Scientist: This site on a bacterial tail fiber assembly protein mixes nonpolar side chains, exposed strand backbone and charged loops. A binder has to cover the greasy parts without leaving the polar groups short of partners.

The target sequence is: MTIKFSVKTQAFYDDNTDAIPDDAAVVTHEQHISLISGMNDGERRVYIGTDGELTLSDSKPSQWHTWDSDTNEWVISADAQIKLADDEKSRLTQEANDYINSKQWPGKAAMGRLKDTEKSLYNIWLDYLDSIEAVDVSTAPDIKWPKQPDM

The starting design, a 64-residue minibinder, is: SPRERLNIFLKLVLYVEEKFGEEYGEKYRFVYNRVFPAIYEGLTDYKEEFEEFYNELLEFIKSQ

Here is the predicted structure of the unmutated complex.
């Protein structure tokens, strides 16, 4: 019989469906096959293109992307931007601690073996760690990351 | 009937997407769209897989 597709619900309907959305448009057999294939390949969405035709999006670029039906684009969600910023904060912290530990500064400090130049450098890196900790990830993506000291 | 179960499944998917967010229903909406052509072609080999996803979706809703 007649097959329809709703961009609003991203689903197919036919004459036996109880409630068909008011935006559902009739699709040809070829469109039905093509749309299902494309939607299954790469988690693509369907939208109305500039030519007025049902169009498949690009593949979903990453798990962090969500479909914006107002702009017909894949966008990184606000929650994903915060999560990504938190991951970057953790990465920078680990990198700084790895560098500090590679210089053995904590052990040297505990044994009273830091030279004056080493004490100055260690303090610079500790100030950097404090700056990273102070970053508020809820302001993502508008974050000003502290500048990493020279290695 | 199989058709009635498919209609109910779609309603559950749309409910989950509306209430909990698109990511929670997305897998099941793809299952619905994949099974939909089999009804037209008279194929029944998707029934067991469909019922597994249907039960999984019901368990998700129950656990919320």
């Amino acid at each position: 019989m007649t097959i329809k597709f709703s961009v609003k619900t991203q689903a197919f309907y036919d004459d036996n469906t109880d409630a068909i959305p008011d935006d559902a448009a009739v699709v040809t057999h070829e469109q039905h096959i093509s749309l299902i294939s494309g939607m299954n390949d790469g988690e693509r969405r369907v939208y109305i293109g500039t030519d007025g035709e049902l169009t498949l999006s690009d593949s979903k670029p990453s798990q962090w992307h969500t479909w914006d039906s107002d702009t017909n684009e894949w966008v990184i969600s606000a929650d994903a931007q915060i999560k990504l910023a938190d991951d970057e904060k953790s990465r920078l912290t680990q990198e700084a601690n790895d560098y500090i530990n590679s210089k053995q500064w904590p052990g040297k400090a505990a044994m009273g073996r830091l030279k004056d130049t080493e004490k100055s450098l260690y303090n610079i890196w500790l100030d950097y760690l404090d700056s990273i900790e102070a970053v508020d990830v809820s302001t993502a993506p508008d974050i000003k990351w502290p500048k990493q000291p020279d290695m | 009937s199989p058709r009635e179960r498919l209609n109910i499944f779609l309603k559950l998917v749309l409910y989950v997407e509306e209430k909990f967010g698109e990511e929670y229903g997305e897998k099941y909406r793809f299952v619905y769209n994949r099974v939909f052509p089999a009804i037209y072609e008279g194929l029944t080999d998707y029934k067991e897989e469909f019922e597994e996803f249907y039960n999984e979706l019901l368990e998700f809703i129950k656990s919320q």

Colleague: The structures and outcomes here are all computed, so they predict binding and do not measure it. The binder's first helix lies by target Tyr13 and the loop that follows, while its second runs along target Gln10 to Phe12 and a neighbouring helix. Each trial mutates the parent, meaning the best design so far.

Scientist: Binder Tyr40, in the second helix, rests against target Ile3 and hydrogen-bonds to target Asp14. What does Tyr40His do?

Colleague: It ranks better and becomes the parent. His40 lies against target Met1 and Ile3, without the Asp14 bond in this pose. The smaller ring may fit more easily beside the target's N-terminus, though contacts shift elsewhere too: binder Leu10 gains target Ala11, and binder Glu26 loses its salt bridge to target Arg45.

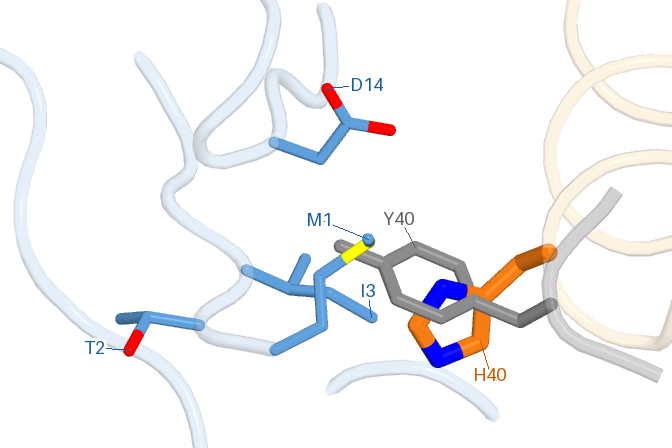
Tyr40His beside target Met1, Ile3 and Asp14, with the old side chain gray, the new one orange and target residues blue. Each close-up shows one of several predicted models, with close polar atoms joined by dashes; some don't hold up in repeat predictions, and the text doesn't count them.

Scientist: Binder Tyr28, in the same helix, has no steady contact with the target. What about Tyr28Phe?

Colleague: Predicted affinity falls sharply, and no reliable pose emerges. The contacts don't explain it. The lost hydroxyl might matter within the binder itself, but that is a guess.

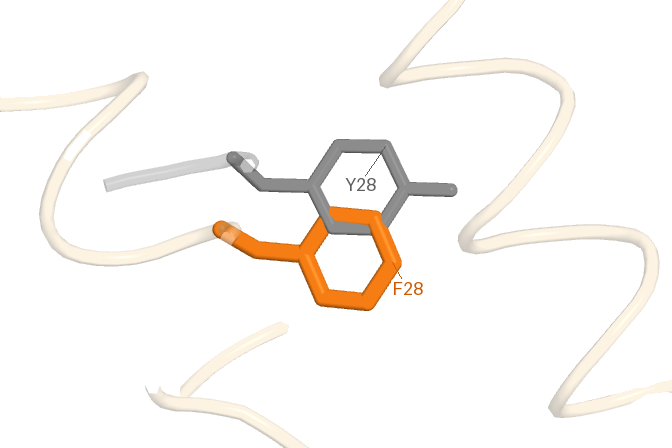
Tyr28Phe, with no target residue near enough to draw.

Scientist: In the first helix, binder Leu10 sits against target Ala11 and Tyr13. How does Leu10Met fare?

Colleague: Far worse than the parent. Methionine keeps Ala11 but loses Tyr13. Both side chains are nonpolar, so shape is the likely difference, with branched leucine meeting the aromatic ring better than a slender, flexible chain.

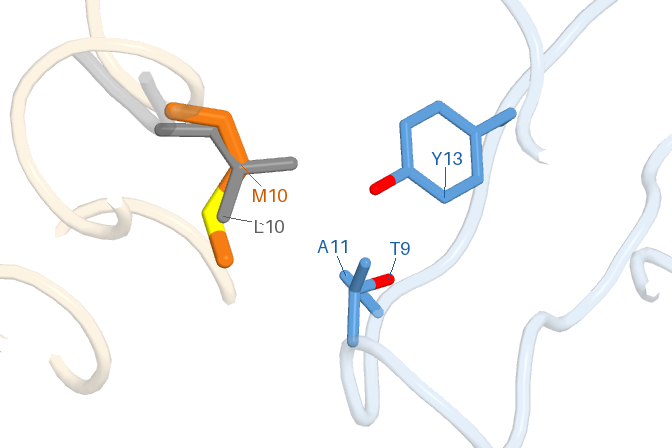
Leu10Met with target Thr9, Ala11 and Tyr13.

Scientist: Binder Arg3 forms a salt bridge with target Asp14 and touches target Met1 and Asn16. And Arg3Lys?

Colleague: That ranks much worse, and the binder cannot be placed with confidence. Positive charge alone seems insufficient. Arginine's flat guanidinium reaches farther and can donate hydrogen bonds over a broader span, which may suit this loop.

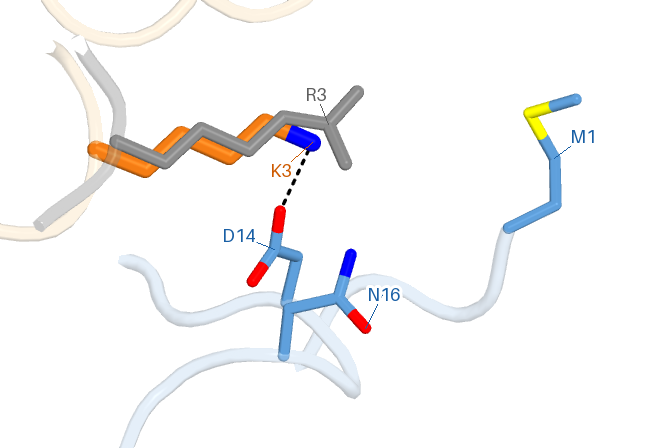
Arg3Lys near target Met1, Asp14 and Asn16.

Scientist: One helical turn along, binder Asn7 leans on target Thr17. What happens with Asn7Gly?

Colleague: There is a large fall in predicted affinity, with no dependable pose. Glycine leaves no side chain to meet the loop, and it also tends to loosen a helix. Either could contribute.

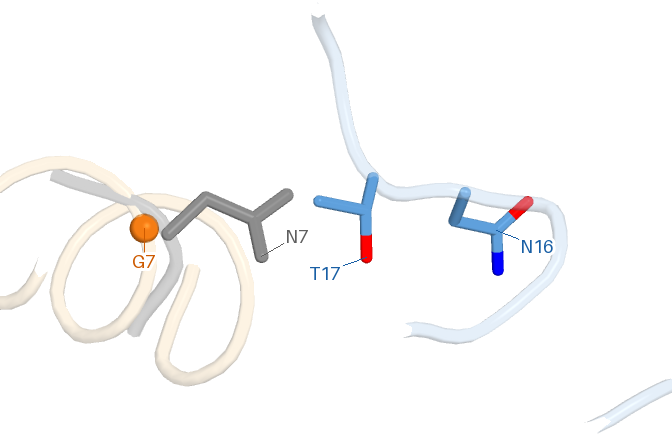
Asn7Gly beside target Asn16 and Thr17.

Scientist: And Asn7Met, replacing that same asparagine against target Thr17?

Colleague: It ranks worse, though less severely than glycine. Methionine keeps Thr17 and also reaches target Tyr13, so added contact does not guarantee a gain. Taken together, the variants suggest that this loop prefers a small polar side chain. Asparagine can hydrogen-bond to the backbone of target Asn16, as it does in the starting design.

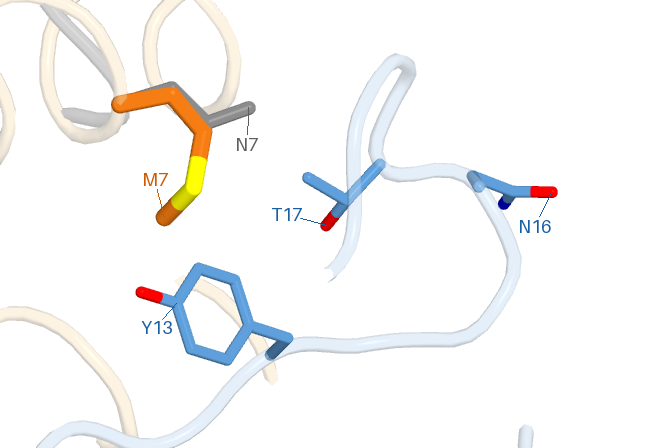
Asn7Met with target Tyr13, Asn16 and Thr17.

Scientist: Binder Phe36, in the second helix, nestles among target Ile3, Phe12, Tyr13 and His32. What is the outcome of Phe36Tyr?

Colleague: Predicted affinity drops steeply, and the complex has no well-defined arrangement. Tyrosine adds a hydroxyl at the ring's tip. In this largely nonpolar pocket, it may lack either room or a hydrogen-bonding partner.

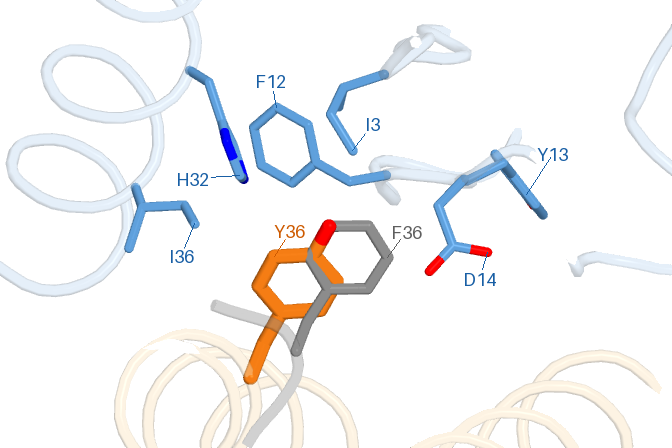
Phe36Tyr among target Ile3, Phe12, Tyr13 and His32.

Scientist: In this parent, binder Asn33 only grazes target Phe12, Ile36, Met39 and Asn40. How does Asn33Val compare?

Colleague: It ranks far worse and yields no trustworthy pose. Those faint contacts say little about why. In the starting design, however, Asn33 hydrogen-bonds to the backbone of target Gln10 and Phe12, which valine's side chain cannot do. Branching close to the backbone also sits poorly in a helix.

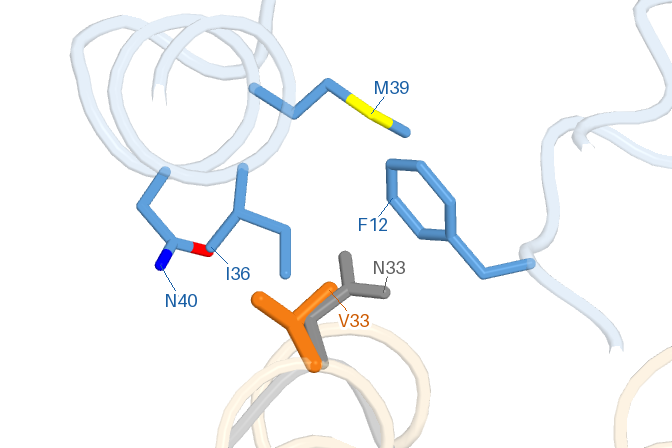
Asn33Val, laid onto the parent's pose, near target Phe12, Ile36, Met39 and Asn40.

Scientist: Binder Phe30, also in the second helix, lies against target Asn40. What does Phe30Leu give?

Colleague: A much worse ranking, with the binder's placement uncertain. Leucine may fit this edge of the target helix less well in this parent, but the modest contact being replaced hardly accounts for so large a change.

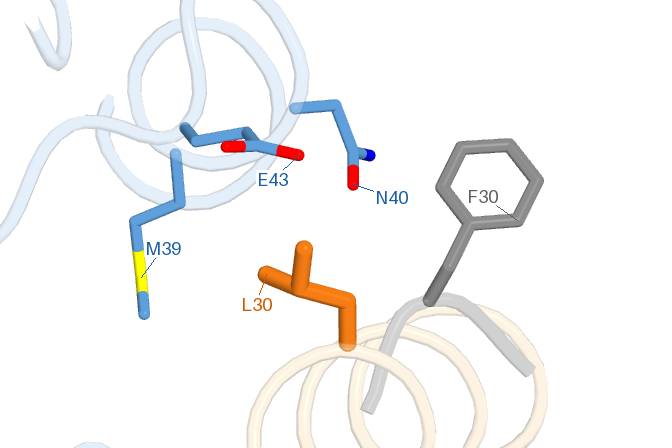
Phe30Leu near target Met39, Asn40 and Glu43.

Scientist: Back at binder Asn33, which brushes target Phe12, Ile36, Met39 and Asn40, what about Asn33Thr?

Colleague: Predicted affinity falls a long way, again without a convincing pose. Polarity alone is apparently not enough. Threonine branches where valine does, and neither has the amide that can both give and accept hydrogen bonds along a strand edge.

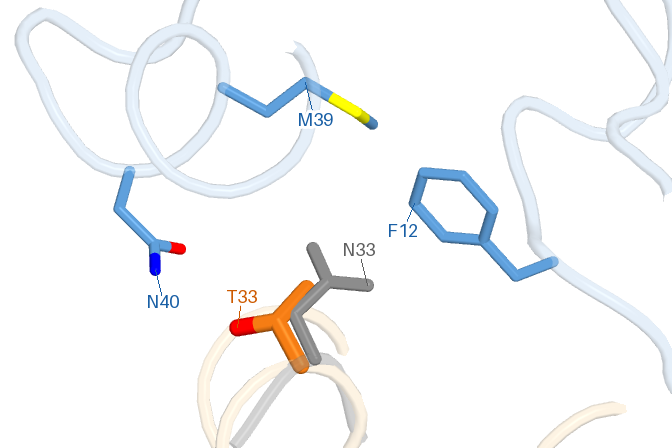
Asn33Thr, laid onto the parent's pose, near target Phe12, Met39 and Asn40.

Scientist: Binder Glu22, at the start of the second helix, has a salt bridge to target Arg45 and a hydrogen bond to target Thr66. How does Glu22Pro rank?

Colleague: Far worse, and no firm pose is found. Proline can supply neither interaction, and it restricts the backbone. Since it is often tolerated where a helix begins, the missing carboxylate may matter, but the two effects can't be separated here.

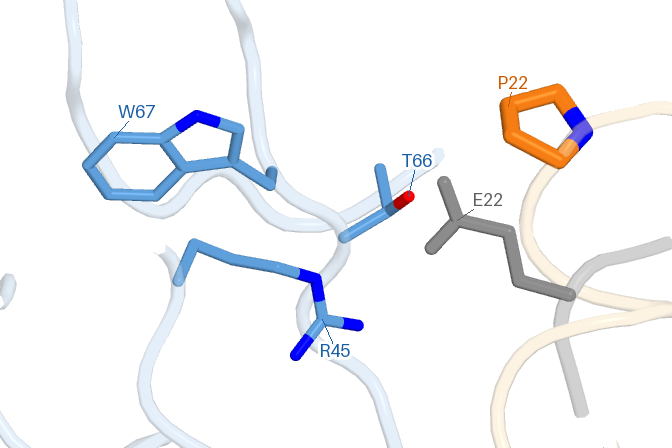
Glu22Pro near target Arg45, Thr66 and Trp67.

Scientist: Binder His40 touches target Met1 and Ile3. What follows from His40Trp?

Colleague: A steep loss of predicted affinity, leaving the pose unresolved. Histidine ranks above tyrosine here and tryptophan far below histidine, which suggests limited space beside the target's N-terminus.

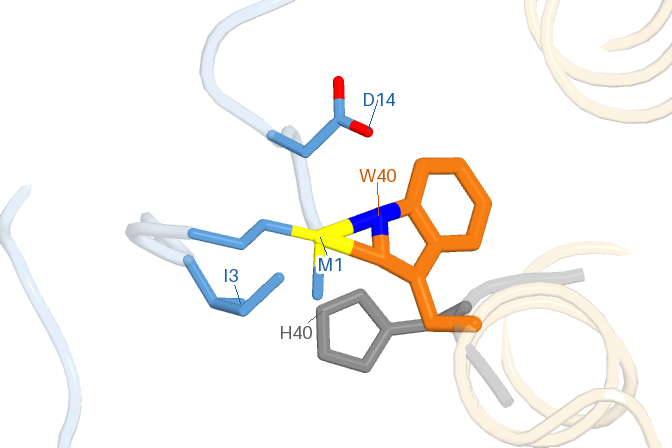
His40Trp beside target Met1, Ile3 and Asp14.

Scientist: Take binder Phe36 again, surrounded by target Ile3, Phe12, Tyr13 and His32. And Phe36Trp?

Colleague: It ranks worse. Tryptophan keeps Ile3, Phe12 and His32 but trades Tyr13 for target Asp14, and binder Arg3 loses touch with target Asn16. Because this larger ring costs less than tyrosine, size cannot be the whole story. The pocket seems to favor phenylalanine's shape and wholly nonpolar ring.

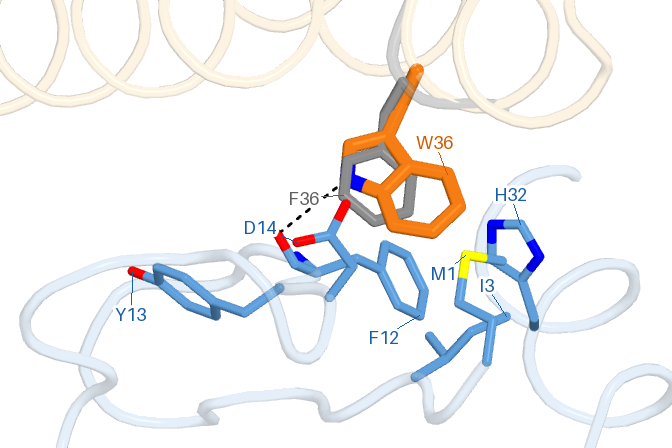
Phe36Trp among target Ile3, Phe12, Asp14 and His32.

Scientist: Next door, binder Pro37 rests on target Ile36. What does Pro37Phe do?

Colleague: Predicted affinity rises greatly, and this design, still carrying His40, becomes the parent. Phe37 spreads across target His32, Ile33 and Ile36. It probably helps by covering more of that helix's nonpolar face, and replacing proline may also steady the binder's own helix. Elsewhere, binder Arg3 gains a hydrogen bond to target Thr17, Asn7 regains the target's Asn16 backbone, and Glu26 pairs with target Arg45 again, while some first-helix packing is lost.

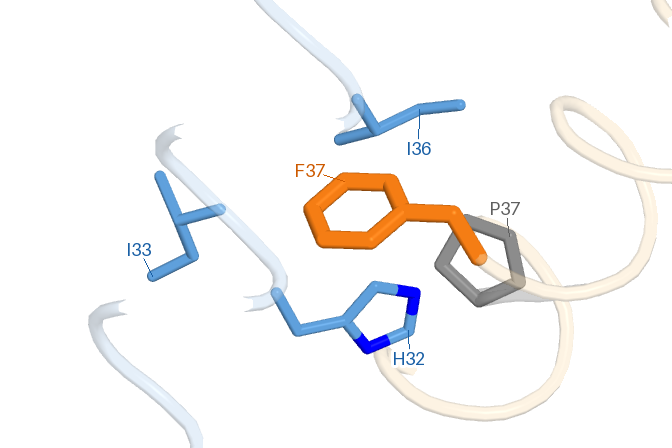
Pro37Phe against target His32, Ile33 and Ile36.

Scientist: Binder Ile8, in the first helix, makes no lasting contact with the target. How about Ile8Lys?

Colleague: The ranking is about the same, so the parent stays. Lysine doesn't engage the target either. The position probably faces solvent, where a charge is easily accommodated.

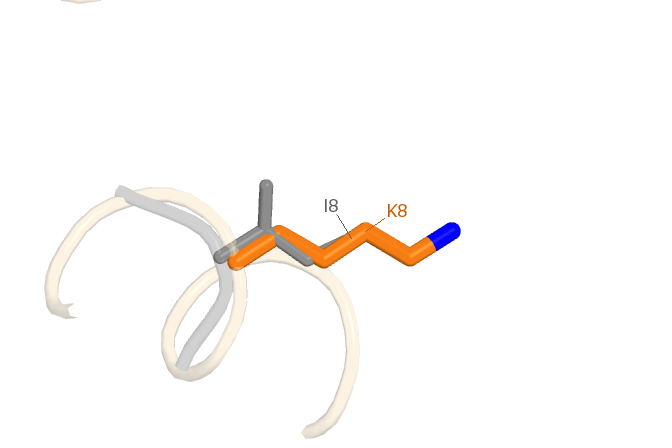
Ile8Lys, with no target residue close enough to show.

Scientist: Binder Arg29, in the second helix, lies against target Thr9 and hydrogen-bonds to its backbone. What comes of Arg29Asn?

Colleague: Predicted affinity holds roughly level, and the mutation is not kept. Asparagine bonds to the backbone of target Gln10 instead. Binder Leu14 picks up target Thr9, while binder Asn33 loses its packing against target Ala11. It looks like an even trade between backbone partners.

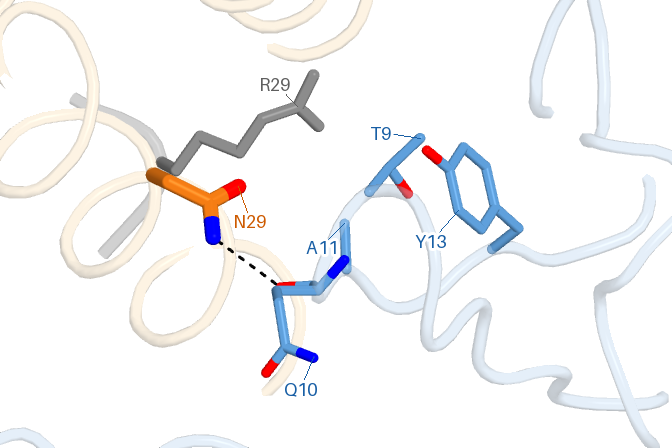
Arg29Asn near target Thr9, Gln10 and Ala11.

Scientist: In the present parent, binder Phe30 contacts target Met39, Glu43 and Arg45. What about Phe30Ile?

Colleague: It ranks much as the parent does, and Phe30 stays. Isoleucine only skims target Asn40, and binder Arg29 shifts toward target Gln10 and the like-charged Arg45. So the ring is not essential here. The contacts don't explain the contrast with leucine, but that trial has a different parent, and Phe37 may make the interface more forgiving.

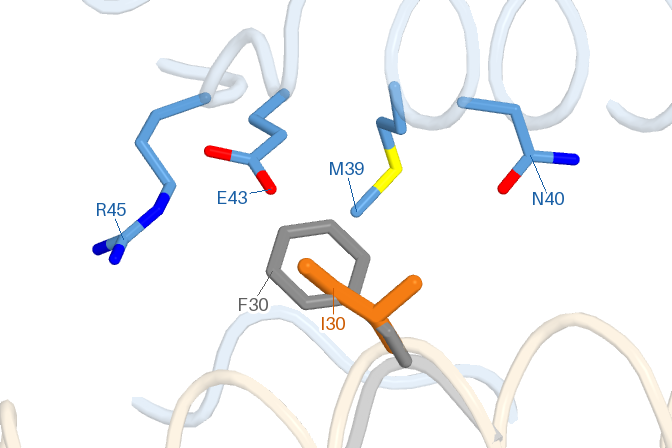
Phe30Ile near target Met39, Asn40, Glu43 and Arg45.

Scientist: Farther along that helix, binder Glu41 hydrogen-bonds to target His29. How does Glu41Tyr fare?

Colleague: There is no real change in predicted affinity, so the parent stands. Tyrosine keeps a hydrogen bond to His29 and also lies against it. Meanwhile binder His40 loses the hydrogen bond and packing it has with target Asp14 in this parent, which may offset any gain.

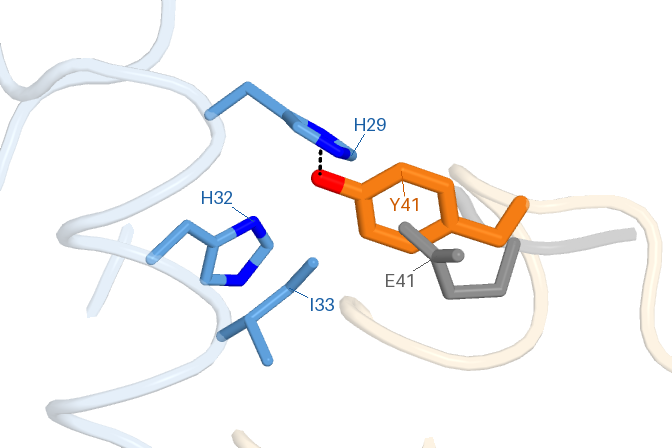
Glu41Tyr beside target His29, His32 and Ile33.

Scientist: And Glu41Thr, starting from the same glutamate bonded to target His29?

Colleague: That ranks about level too, and is not carried forward. Threonine hardly reaches His29, and binder His40 loses contact with target Met1. With glutamate, tyrosine and threonine ranking alike, the His29 bond appears to contribute little.

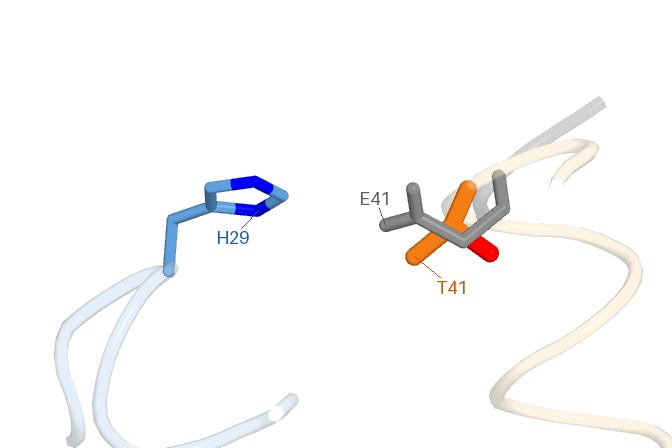
Glu41Thr near target His29.

Scientist: Which design comes out best overall?

Colleague: The one carrying Tyr40His and Pro37Phe. It ranks far better than the start, and its interface is predicted with confidence.

Its sequence is: SPRERLNIFLKLVLYVEEKFGEEYGEKYRFVYNRVFFAIHEGLTDYKEEFEEFYNELLEFIKSQ

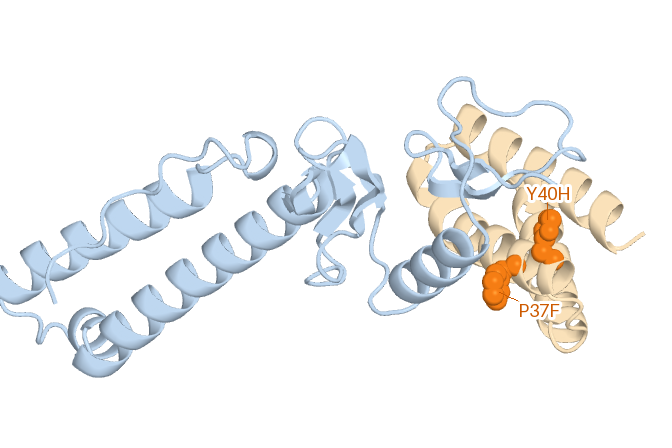
The whole final complex, with the target pale blue, the binder pale orange and the side chains that differ from the start as orange spheres.

Scientist: So what does this target want from a binder?

Colleague: The predictions favor an aromatic centre with well-matched polar groups around it. On the binder's second helix, Phe36 fills the pocket around target Ile3, Phe12, Tyr13 and His32, and Phe37 covers target His32, Ile33 and Ile36. A compact histidine at 40 fits by target Met1, Ile3 and Asp14, while Asn33 offers its amide to the backbone of target Gln10 and Phe12. On the first helix, they favor Arg3 for target Asp14, Asn7 for the target's Asn16 backbone, and Leu10 against target Tyr13.

Binder positions 8, 29 and 41 tolerate the mutations tried, and 30 accepts isoleucine once Phe37 is present. The predictions argue against tyrosine or tryptophan at 36, tryptophan at 40, valine or threonine at 33, lysine at 3, glycine or methionine at 7, and methionine at 10. Glu22Pro, Tyr28Phe and Phe30Leu also rank poorly, for less certain reasons. All of these losses arise in the parent that still has Pro37, so their size may differ alongside Phe37.